Engineer: A site made of an exposed beta strand poses a chemical problem: its backbone needs hydrogen-bond partners to replace water, while the mixed greasy and charged side chains around it need suitable neighbors. Here that site belongs to General transcription and DNA repair factor IIH subunit TFB5, from Apicomplexa.

The target sequence is: MVTAIKGVLVKCDEPTMQIILMLNEEKNFLIEKISDTVCLCKENVHDFLEKEVIKQLEYSERHETED

The starting minibinder, 94 residues long, is: RPRIELDIPLNLKFSSRYEVVPAARRVLNTVIDEGLKQAKQQGIPLSMSKKGLKKLANKHLKDLGKAAKKTDDDKKLKQIVKNLALDIADAVVN

Folding the sequences together gives this model.
Amino acid sequence: MVTAIKGVLVKCDEPTMQIILMLNEEKNFLIEKISDTVCLCKENVHDFLEKEVIKQLEYSERHETED
Amino acid sequence: RPRIELDIPLNLKFSSRYEVVPAARRVLNTVIDEGLKQAKQQGIPLSMSKKGLKKLANKHLKDLGKAAKKTDDDKKLKQIVKNLALDIADAVVN
């Protein structure tokens, strides 16, 4: 039997995991959520995730302040 | 300061249950080496030395070897390897 697992193991905090789950609904990059703080993602998503997670956190902070 | 603490490449491939332990060892060594590198770069305190992480990995690899003798189920073996990688990554950060 030939089996291949390729991906990026990501460890993060719980708020970041929620953002990752939200982004996955649109981009479908998540292979498996292993726990509340660890998941396995498709290759070459690191830069995308880092950028989008920071963007979502900054966006949320901005809106909470103004409201 | 990023909210992603570690992001570690994982590349596991094996053609039989007899080969799963050598393949997993390569993956766990990569996780340890890359995890320690990323923790140093991010200033994250280490809870365990590299030697301790390798000892933990060897314990898990022995358990994997026992499981591989009992089953040829690729999904089960993949899940065991994923759980080992989780334990090692958690030990690097915590």

How do they meet?

Analyst: The binder's first strand pairs with the target's backbone at Ile5, Gly7, Leu9 and Lys11, while its third helix lies across target residues including Thr3, Glu32, Ile34 and Val38. All structures and binding changes here are computational predictions, unconfirmed by measurement. Each variant is compared with the baseline, the best design up to that point.

Engineer: What happens with binder mutations Ile8 to Phe and Ser15 to Tyr?

Analyst: The pair is predicted to be severely damaging. Ile8 makes a backbone hydrogen bond with target Leu9, and Ser15 grazes target Met1 and Val2. The variant has no reliable placement on the target. Either aromatic ring might crowd its surroundings, but their effects cannot be separated. The start remains the baseline.

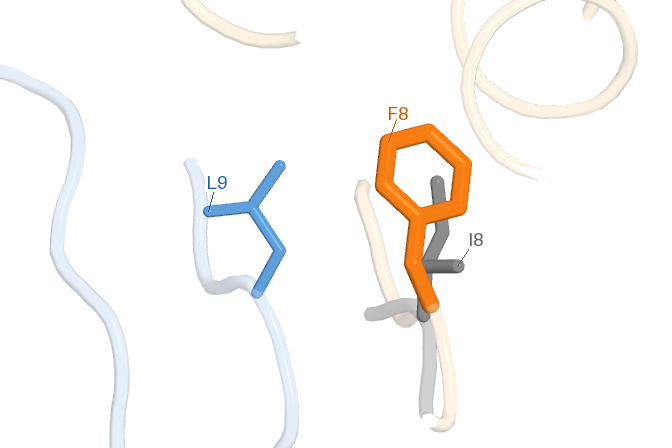
Ile8 to Phe beside target Leu9, with the old side chain gray, the new one orange and target residues blue. Here and below, any dashes link polar atoms that lie close in one sampled model; a bond that most other predictions lack is treated as absent in the text.

Engineer: And Asp74 to His, in the third helix?

Analyst: The calculation strongly favors it, and it becomes the baseline. Asp74 hardly reaches target Thr3, whereas histidine hydrogen-bonds to that residue and rests against both it and target Met1. A ring offering both surface and polar atoms plausibly suits threonine's methyl and hydroxyl groups. Elsewhere, binder Arg3, Leu10 and Lys13 gain contacts with target Thr16, Leu40 and Val2, respectively.

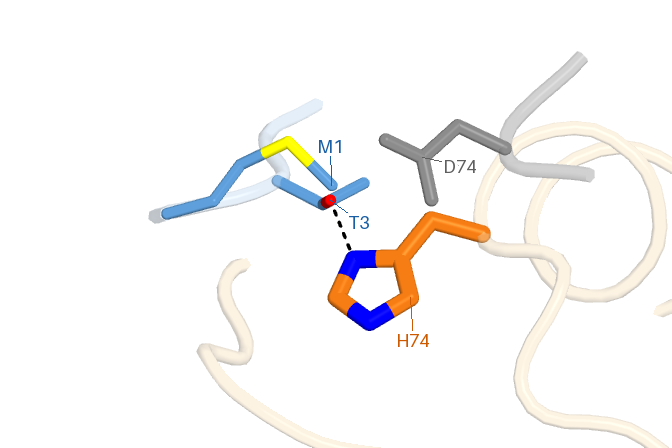
Asp74 to His, with target Met1 and Thr3.

Engineer: How about Glu5 to Asp with Asp90 to Glu?

Analyst: They are predicted to be tolerated, without a gain, so neither is kept. Position 5 retains its backbone bond to target Lys11, and its packing shifts from target Cys12 to that lysine. Glu90 loses the salt bridge that Asp90 makes with the same lysine. Conserving a charge need not conserve its pairing, though the loss brings no net penalty here.

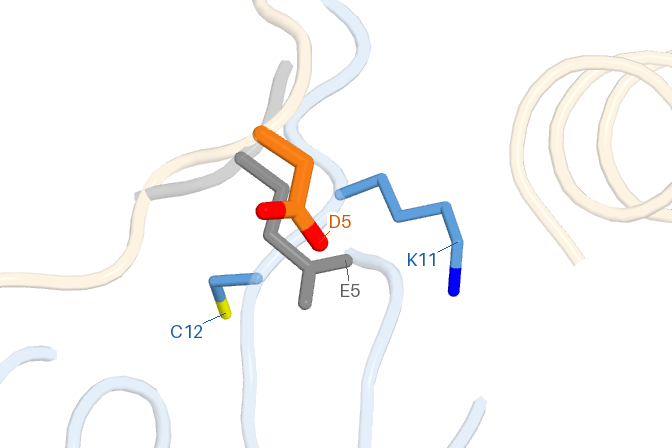
Glu5 to Asp, with target Lys11 and Cys12.

Engineer: What does Phe14 to Val do in the strand?

Analyst: It is computed to be highly unfavorable, and Phe14 stays. Phenylalanine lies against target Thr3 and shares a backbone hydrogen bond with it; with valine, no dependable complex emerges. Valine generally suits strands, so the likelier problem is the missing broad side chain.

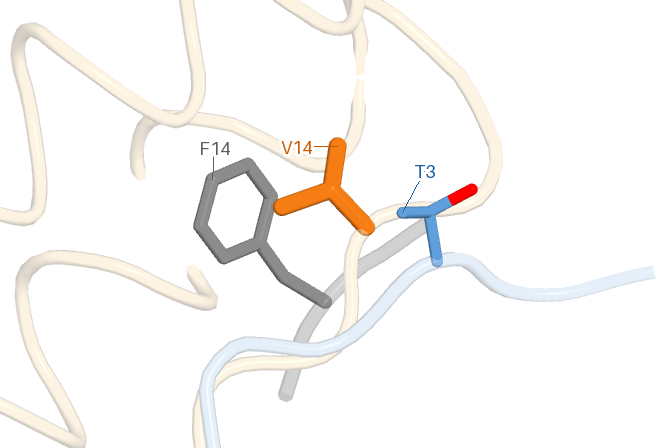
Phe14 to Val, with target Thr3.

Engineer: Suppose Arg3 to Pro comes with Leu6 to Ala?

Analyst: That variant is heavily disfavored by the calculation and is dropped. In the baseline, loop residue Arg3 has backbone hydrogen bonds to target Asp13 and Thr16, while Leu6 pairs with and leans on target Lys11. The mutated binder cannot be placed with confidence. Proline restricts the backbone and alanine removes nonpolar surface; either could matter.

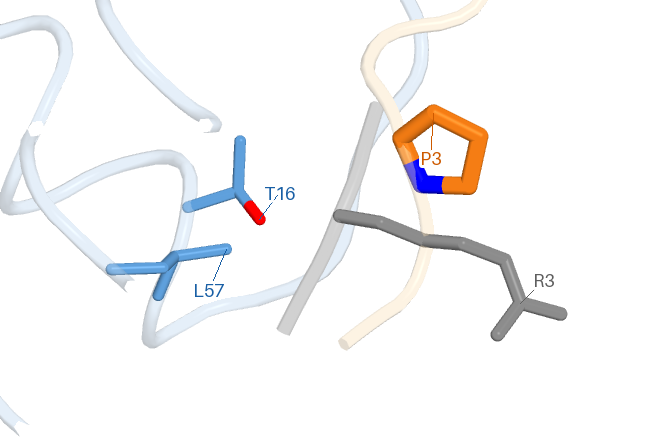
Arg3 to Pro, with target Thr16 and Leu57.

Engineer: What about Leu12 to Ala plus Lys13 to His?

Analyst: These are predicted to be very damaging, so the baseline holds. Leu12 has both backbone bonding and packing with target Ile5, and Lys13 sits against target Val2. The variant's binding arrangement is uncertain. Reduced nonpolar cover along this stretch of strand is a possible cause, with neither mutation singled out.

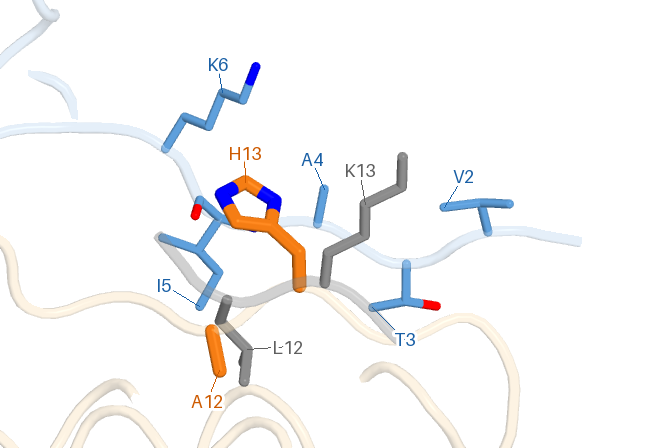
Lys13 to His and Leu12 to Ala laid onto the earlier design's pose, with target Val2 through Lys6.

Engineer: And Arg1 to Ser together with Leu10 to Phe?

Analyst: The combination is predicted to be advantageous, and both mutations carry forward. Position 1 only skims the target either way. Phe10 keeps leucine's backbone bond to target Gly7 and its contacts with target Ile5, Leu9 and Leu40, while binder Leu12 and Lys82 lose their packing against that isoleucine. The ring may fill this hydrophobic patch more fully, but its contribution is not isolated from that of Ser1.

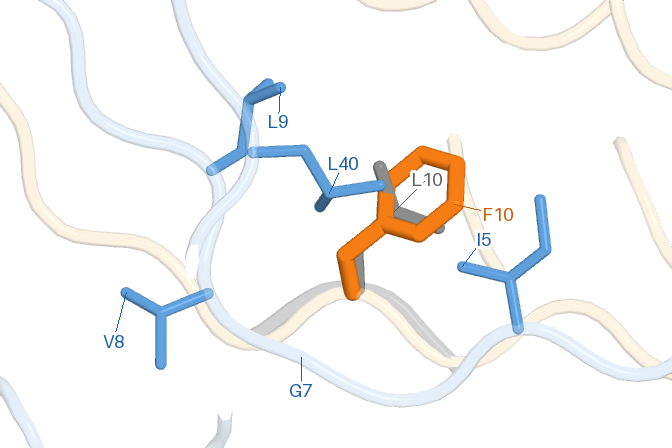
Leu10 to Phe, with target Ile5, Gly7, Val8, Leu9 and Leu40.

Engineer: How does Lys13 to Ser fare?

Analyst: It is computed to be about neutral, and Lys13 is retained. Lysine lies along target Val2 and Ala4, which the shorter serine only brushes. That packing appears dispensable in this baseline.

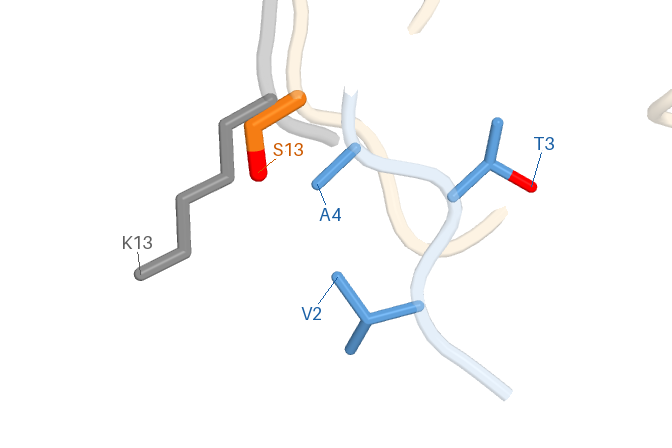
Lys13 to Ser, with target Val2, Thr3 and Ala4.

Engineer: What follows from Phe10 to Asn?

Analyst: The calculation sharply disfavors it, so Phe10 stays. The ring's contacts with target Ile5, Leu9 and Leu40 give way to a complex too uncertain to describe. Since leucine and phenylalanine both fit here, the patch probably needs a sizable hydrophobic partner. An amide would shed water with little compensation from those side chains.

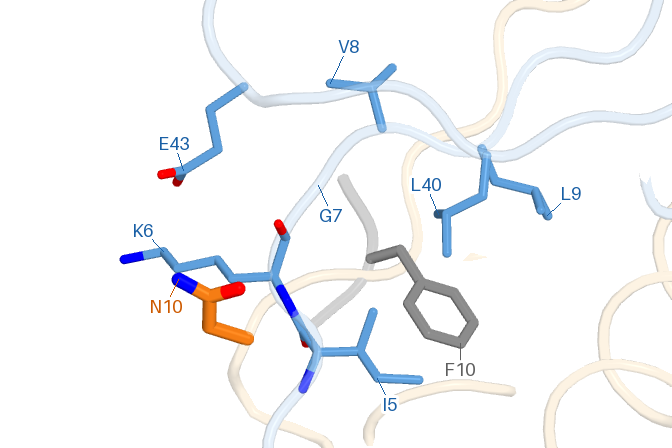
Phe10 to Asn laid onto the earlier design's pose, with target residues including Ile5, Leu9 and Leu40.

Engineer: And Leu6 to Tyr?

Analyst: This is computed to be unfavorable and is not adopted. Tyrosine preserves the backbone bond and packing with target Lys11. Binder Val93, however, loses its contact with that lysine, while binder Asp7 gains one with target Val10. The larger side chain may disturb how strand and helix jointly surround the lysine.

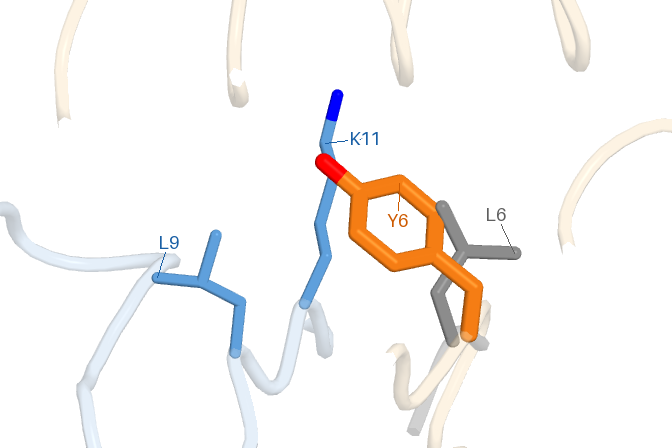
Leu6 to Tyr, with target Leu9 and Lys11.

Engineer: What about Phe14 to Asn?

Analyst: It is predicted to be highly damaging, leaving the baseline unchanged. The backbone bond and packing with target Thr3 dwindle to glancing contacts with target Val2, Thr3 and Ala4. Binder His74 also loses its hydrogen bond to that threonine, and binder Phe10 and Lys13 lose packing with target Leu9 and Val2. Together with the valine result, this suggests that the large ring seats this end of the strand.

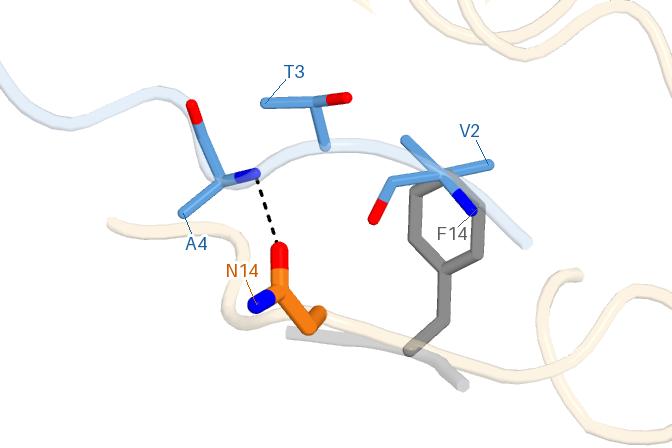
Phe14 to Asn, with the old binder laid onto the new pose beside target Val2, Thr3 and Ala4.

Engineer: How do Ser15 to Met and Lys78 to Gln do together?

Analyst: They are strongly disfavored by the calculation, and neither is kept. Loop residue Ser15 rests on target Val2, and helix residue Lys78 spans target Thr3 and Ile5. No trustworthy arrangement is found for the variant. Losing lysine's long aliphatic stem could hurt, as could added bulk in the loop.

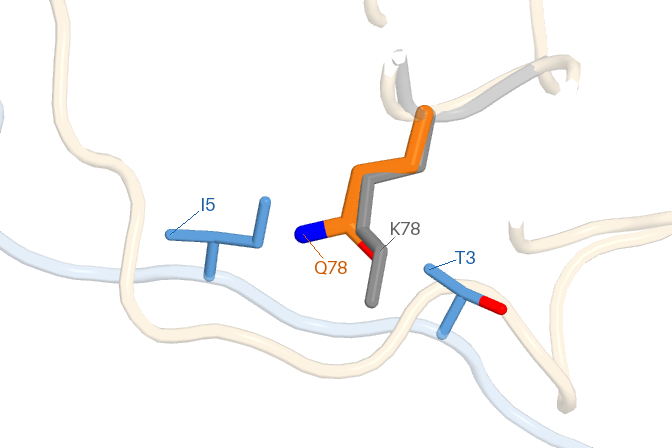
Lys78 to Gln laid onto the earlier design's pose, with target Thr3 and Ile5.

Engineer: And Asp7 to Lys with Lys82 to Arg?

Analyst: The pair is predicted to be tolerated, roughly matching the baseline, which stands. Asp7 touches target Val8 and hydrogen-bonds to target His46; Lys7 instead forms a salt bridge with target Glu50. Arg82 preserves the bridge to target Glu32. Binder Arg3 gains a bridge to target Glu61, and binder Ile4 meets target Glu50, yet these additions bring no net advantage.

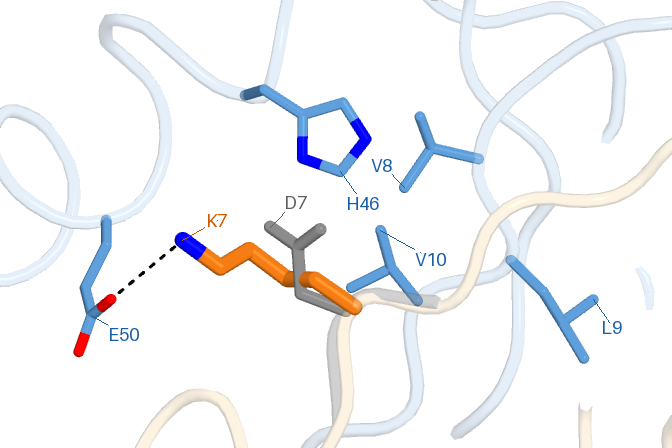
Asp7 to Lys, with target Val8, Leu9, Val10, His46 and Glu50.

Engineer: What of Asp7 to His with Leu12 to Val?

Analyst: The calculation is essentially indifferent, so neither carries forward. Histidine keeps the hydrogen bond and packing with target His46, though not the contact with target Val8. Valine maintains the backbone bond to target Ile5. Preserving those bonds may be enough.

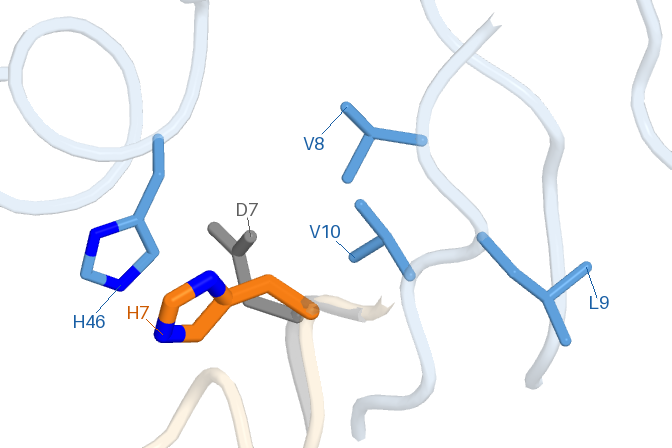
Asp7 to His, with target Val8, Leu9, Val10 and His46.

Engineer: Suppose Arg3 to Pro is combined with Asp7 to Lys?

Analyst: That is computed to be favorable and becomes the baseline. Pro3 keeps the backbone hydrogen bond to target Thr16 and the contacts with target Val53 and Leu57, and adds packing against the threonine. Lys7 trades target Val8 and His46 for a salt bridge with target Glu50, which binder Ile4 now also touches.

Proline may steady the loop against these largely nonpolar helical residues. Lys7 gives no gain alongside Arg82, which hints at a role for proline, but neither mutation appears alone. The result also casts suspicion on Ala6 in the earlier proline variant, although that baseline differs.

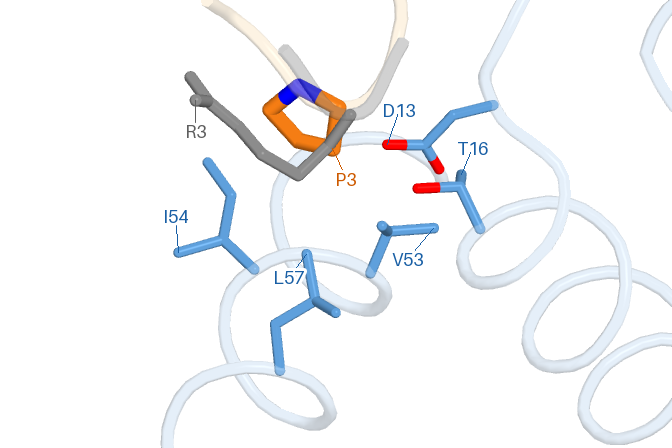
Arg3 to Pro, with target Asp13, Thr16, Val53, Ile54 and Leu57.

Engineer: How about Ile4 to Leu and Ala89 to Ser?

Analyst: They are predicted to be tolerated, without displacing the baseline. Leu4 meets target Leu49 and Glu50 as isoleucine does, and position 89 stays at the fringe of target Leu9 and Lys11. Binder Pro3 gives up target Thr16 and Leu57 for Ile54, while binder Glu5 gains target Cys12. The loop seems able to settle in comparably good ways.

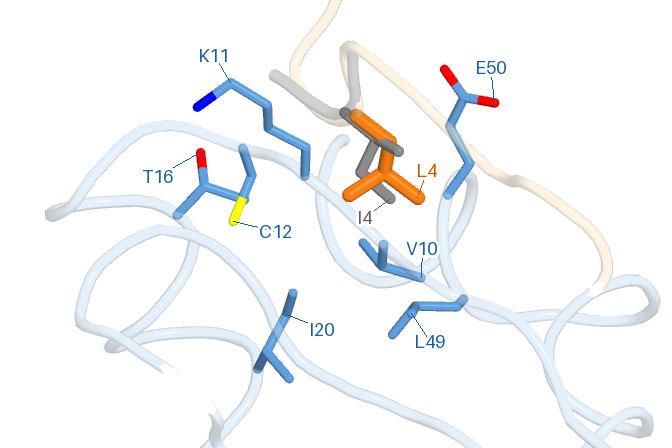
Ile4 to Leu, with target residues including Cys12, Thr16, Leu49 and Glu50.

Engineer: And Asn11 to Asp?

Analyst: The computed effect is negligible, and Asn11 remains. Both side chains lie against target Lys6. The added negative charge forms no salt bridge in the model, which may explain why it earns nothing.

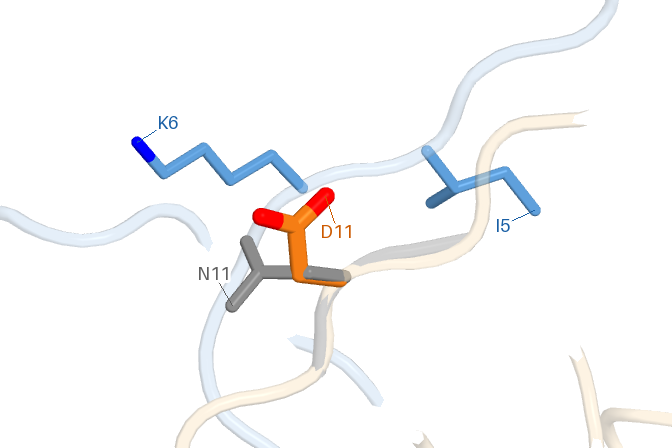
Asn11 to Asp, with target Ile5 and Lys6.

Engineer: What happens with Leu12 to Pro and Asn83 to Gly?

Analyst: The variant is predicted to be severely damaging and is set aside. Leu12 bonds to the backbone of target Ile5, and Asn83 scarcely reaches target Ile34; after mutation, the binder has no convincing placement. Proline lacks the amide hydrogen used in strand pairing, and glycine tends to destabilize helices, so either or both could be responsible.

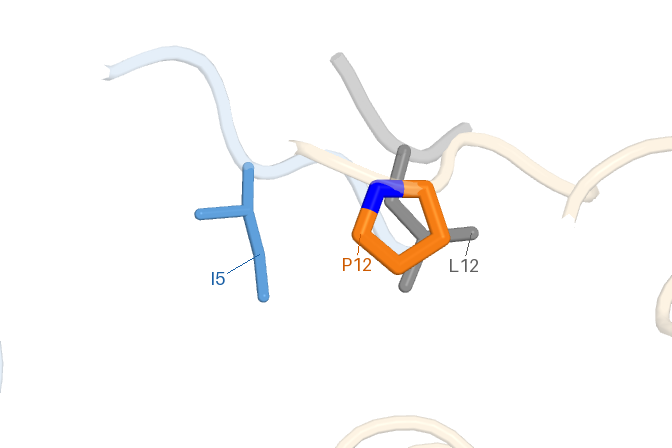
Leu12 to Pro laid onto the earlier design's pose, with target Ile5.

Engineer: Which design comes out best overall?

Analyst: The one carrying Arg1 to Ser, Arg3 to Pro, Asp7 to Lys, Leu10 to Phe and Asp74 to His. The calculation strongly favors it over the start, and its interface is predicted with confidence.

Its sequence is: SPPIELKIPFNLKFSSRYEVVPAARRVLNTVIDEGLKQAKQQGIPLSMSKKGLKKLANKHLKDLGKAAKKTDDHKKLKQIVKNLALDIADAVVN

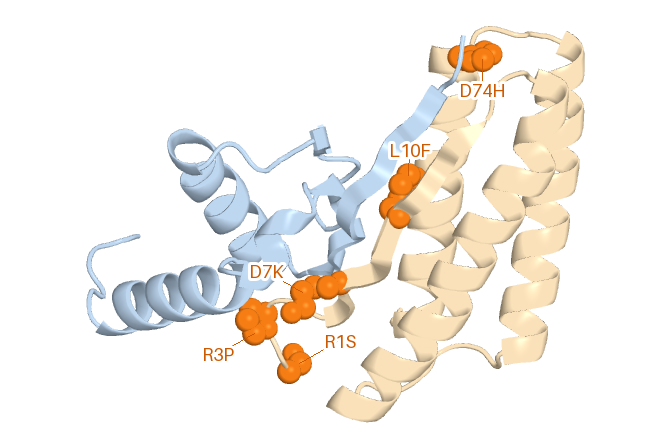
The whole final complex, with the target pale blue, the binder pale orange and side chains that differ from the start as orange spheres.

Engineer: So what does this target want from a binder?

Analyst: The predictions favor a strand, binder positions 5 to 14, paired with the target backbone from Lys11 to Thr3. Binder position 10 needs a large hydrophobic side chain for target Ile5, Leu9 and Leu40, and position 14 does much better with phenylalanine than with valine or asparagine. Leucine is preferred to tyrosine at position 6. Ile8 is worth retaining, as is leucine or valine at 12, though that evidence comes from paired mutations.

On the helix, His74 against target Thr3 is the clearest single predicted gain. The favored model also places binder Lys78 over target Thr3 and Ile5, Leu86 against target Ile34 and Val38, and Val93 against target Lys11. Binder Gln79 and Lys82 engage target Glu32, and binder Asp90 pairs with target Lys11, though that bridge appears dispensable. By the target's helices, binder Pro3 and Lys7 are favored together.

Binder positions 4, 5, 7, 11 and 13 allow some variation. The predictions argue against small polar residues at 10 or 14 and extra bulk at 6. With less certainty about the individual cause, they also discourage alanine at 6 or 12, an aromatic ring at 8, large residues at 15, glutamine at 78, glycine at 83 and proline at the backbone-paired position 12.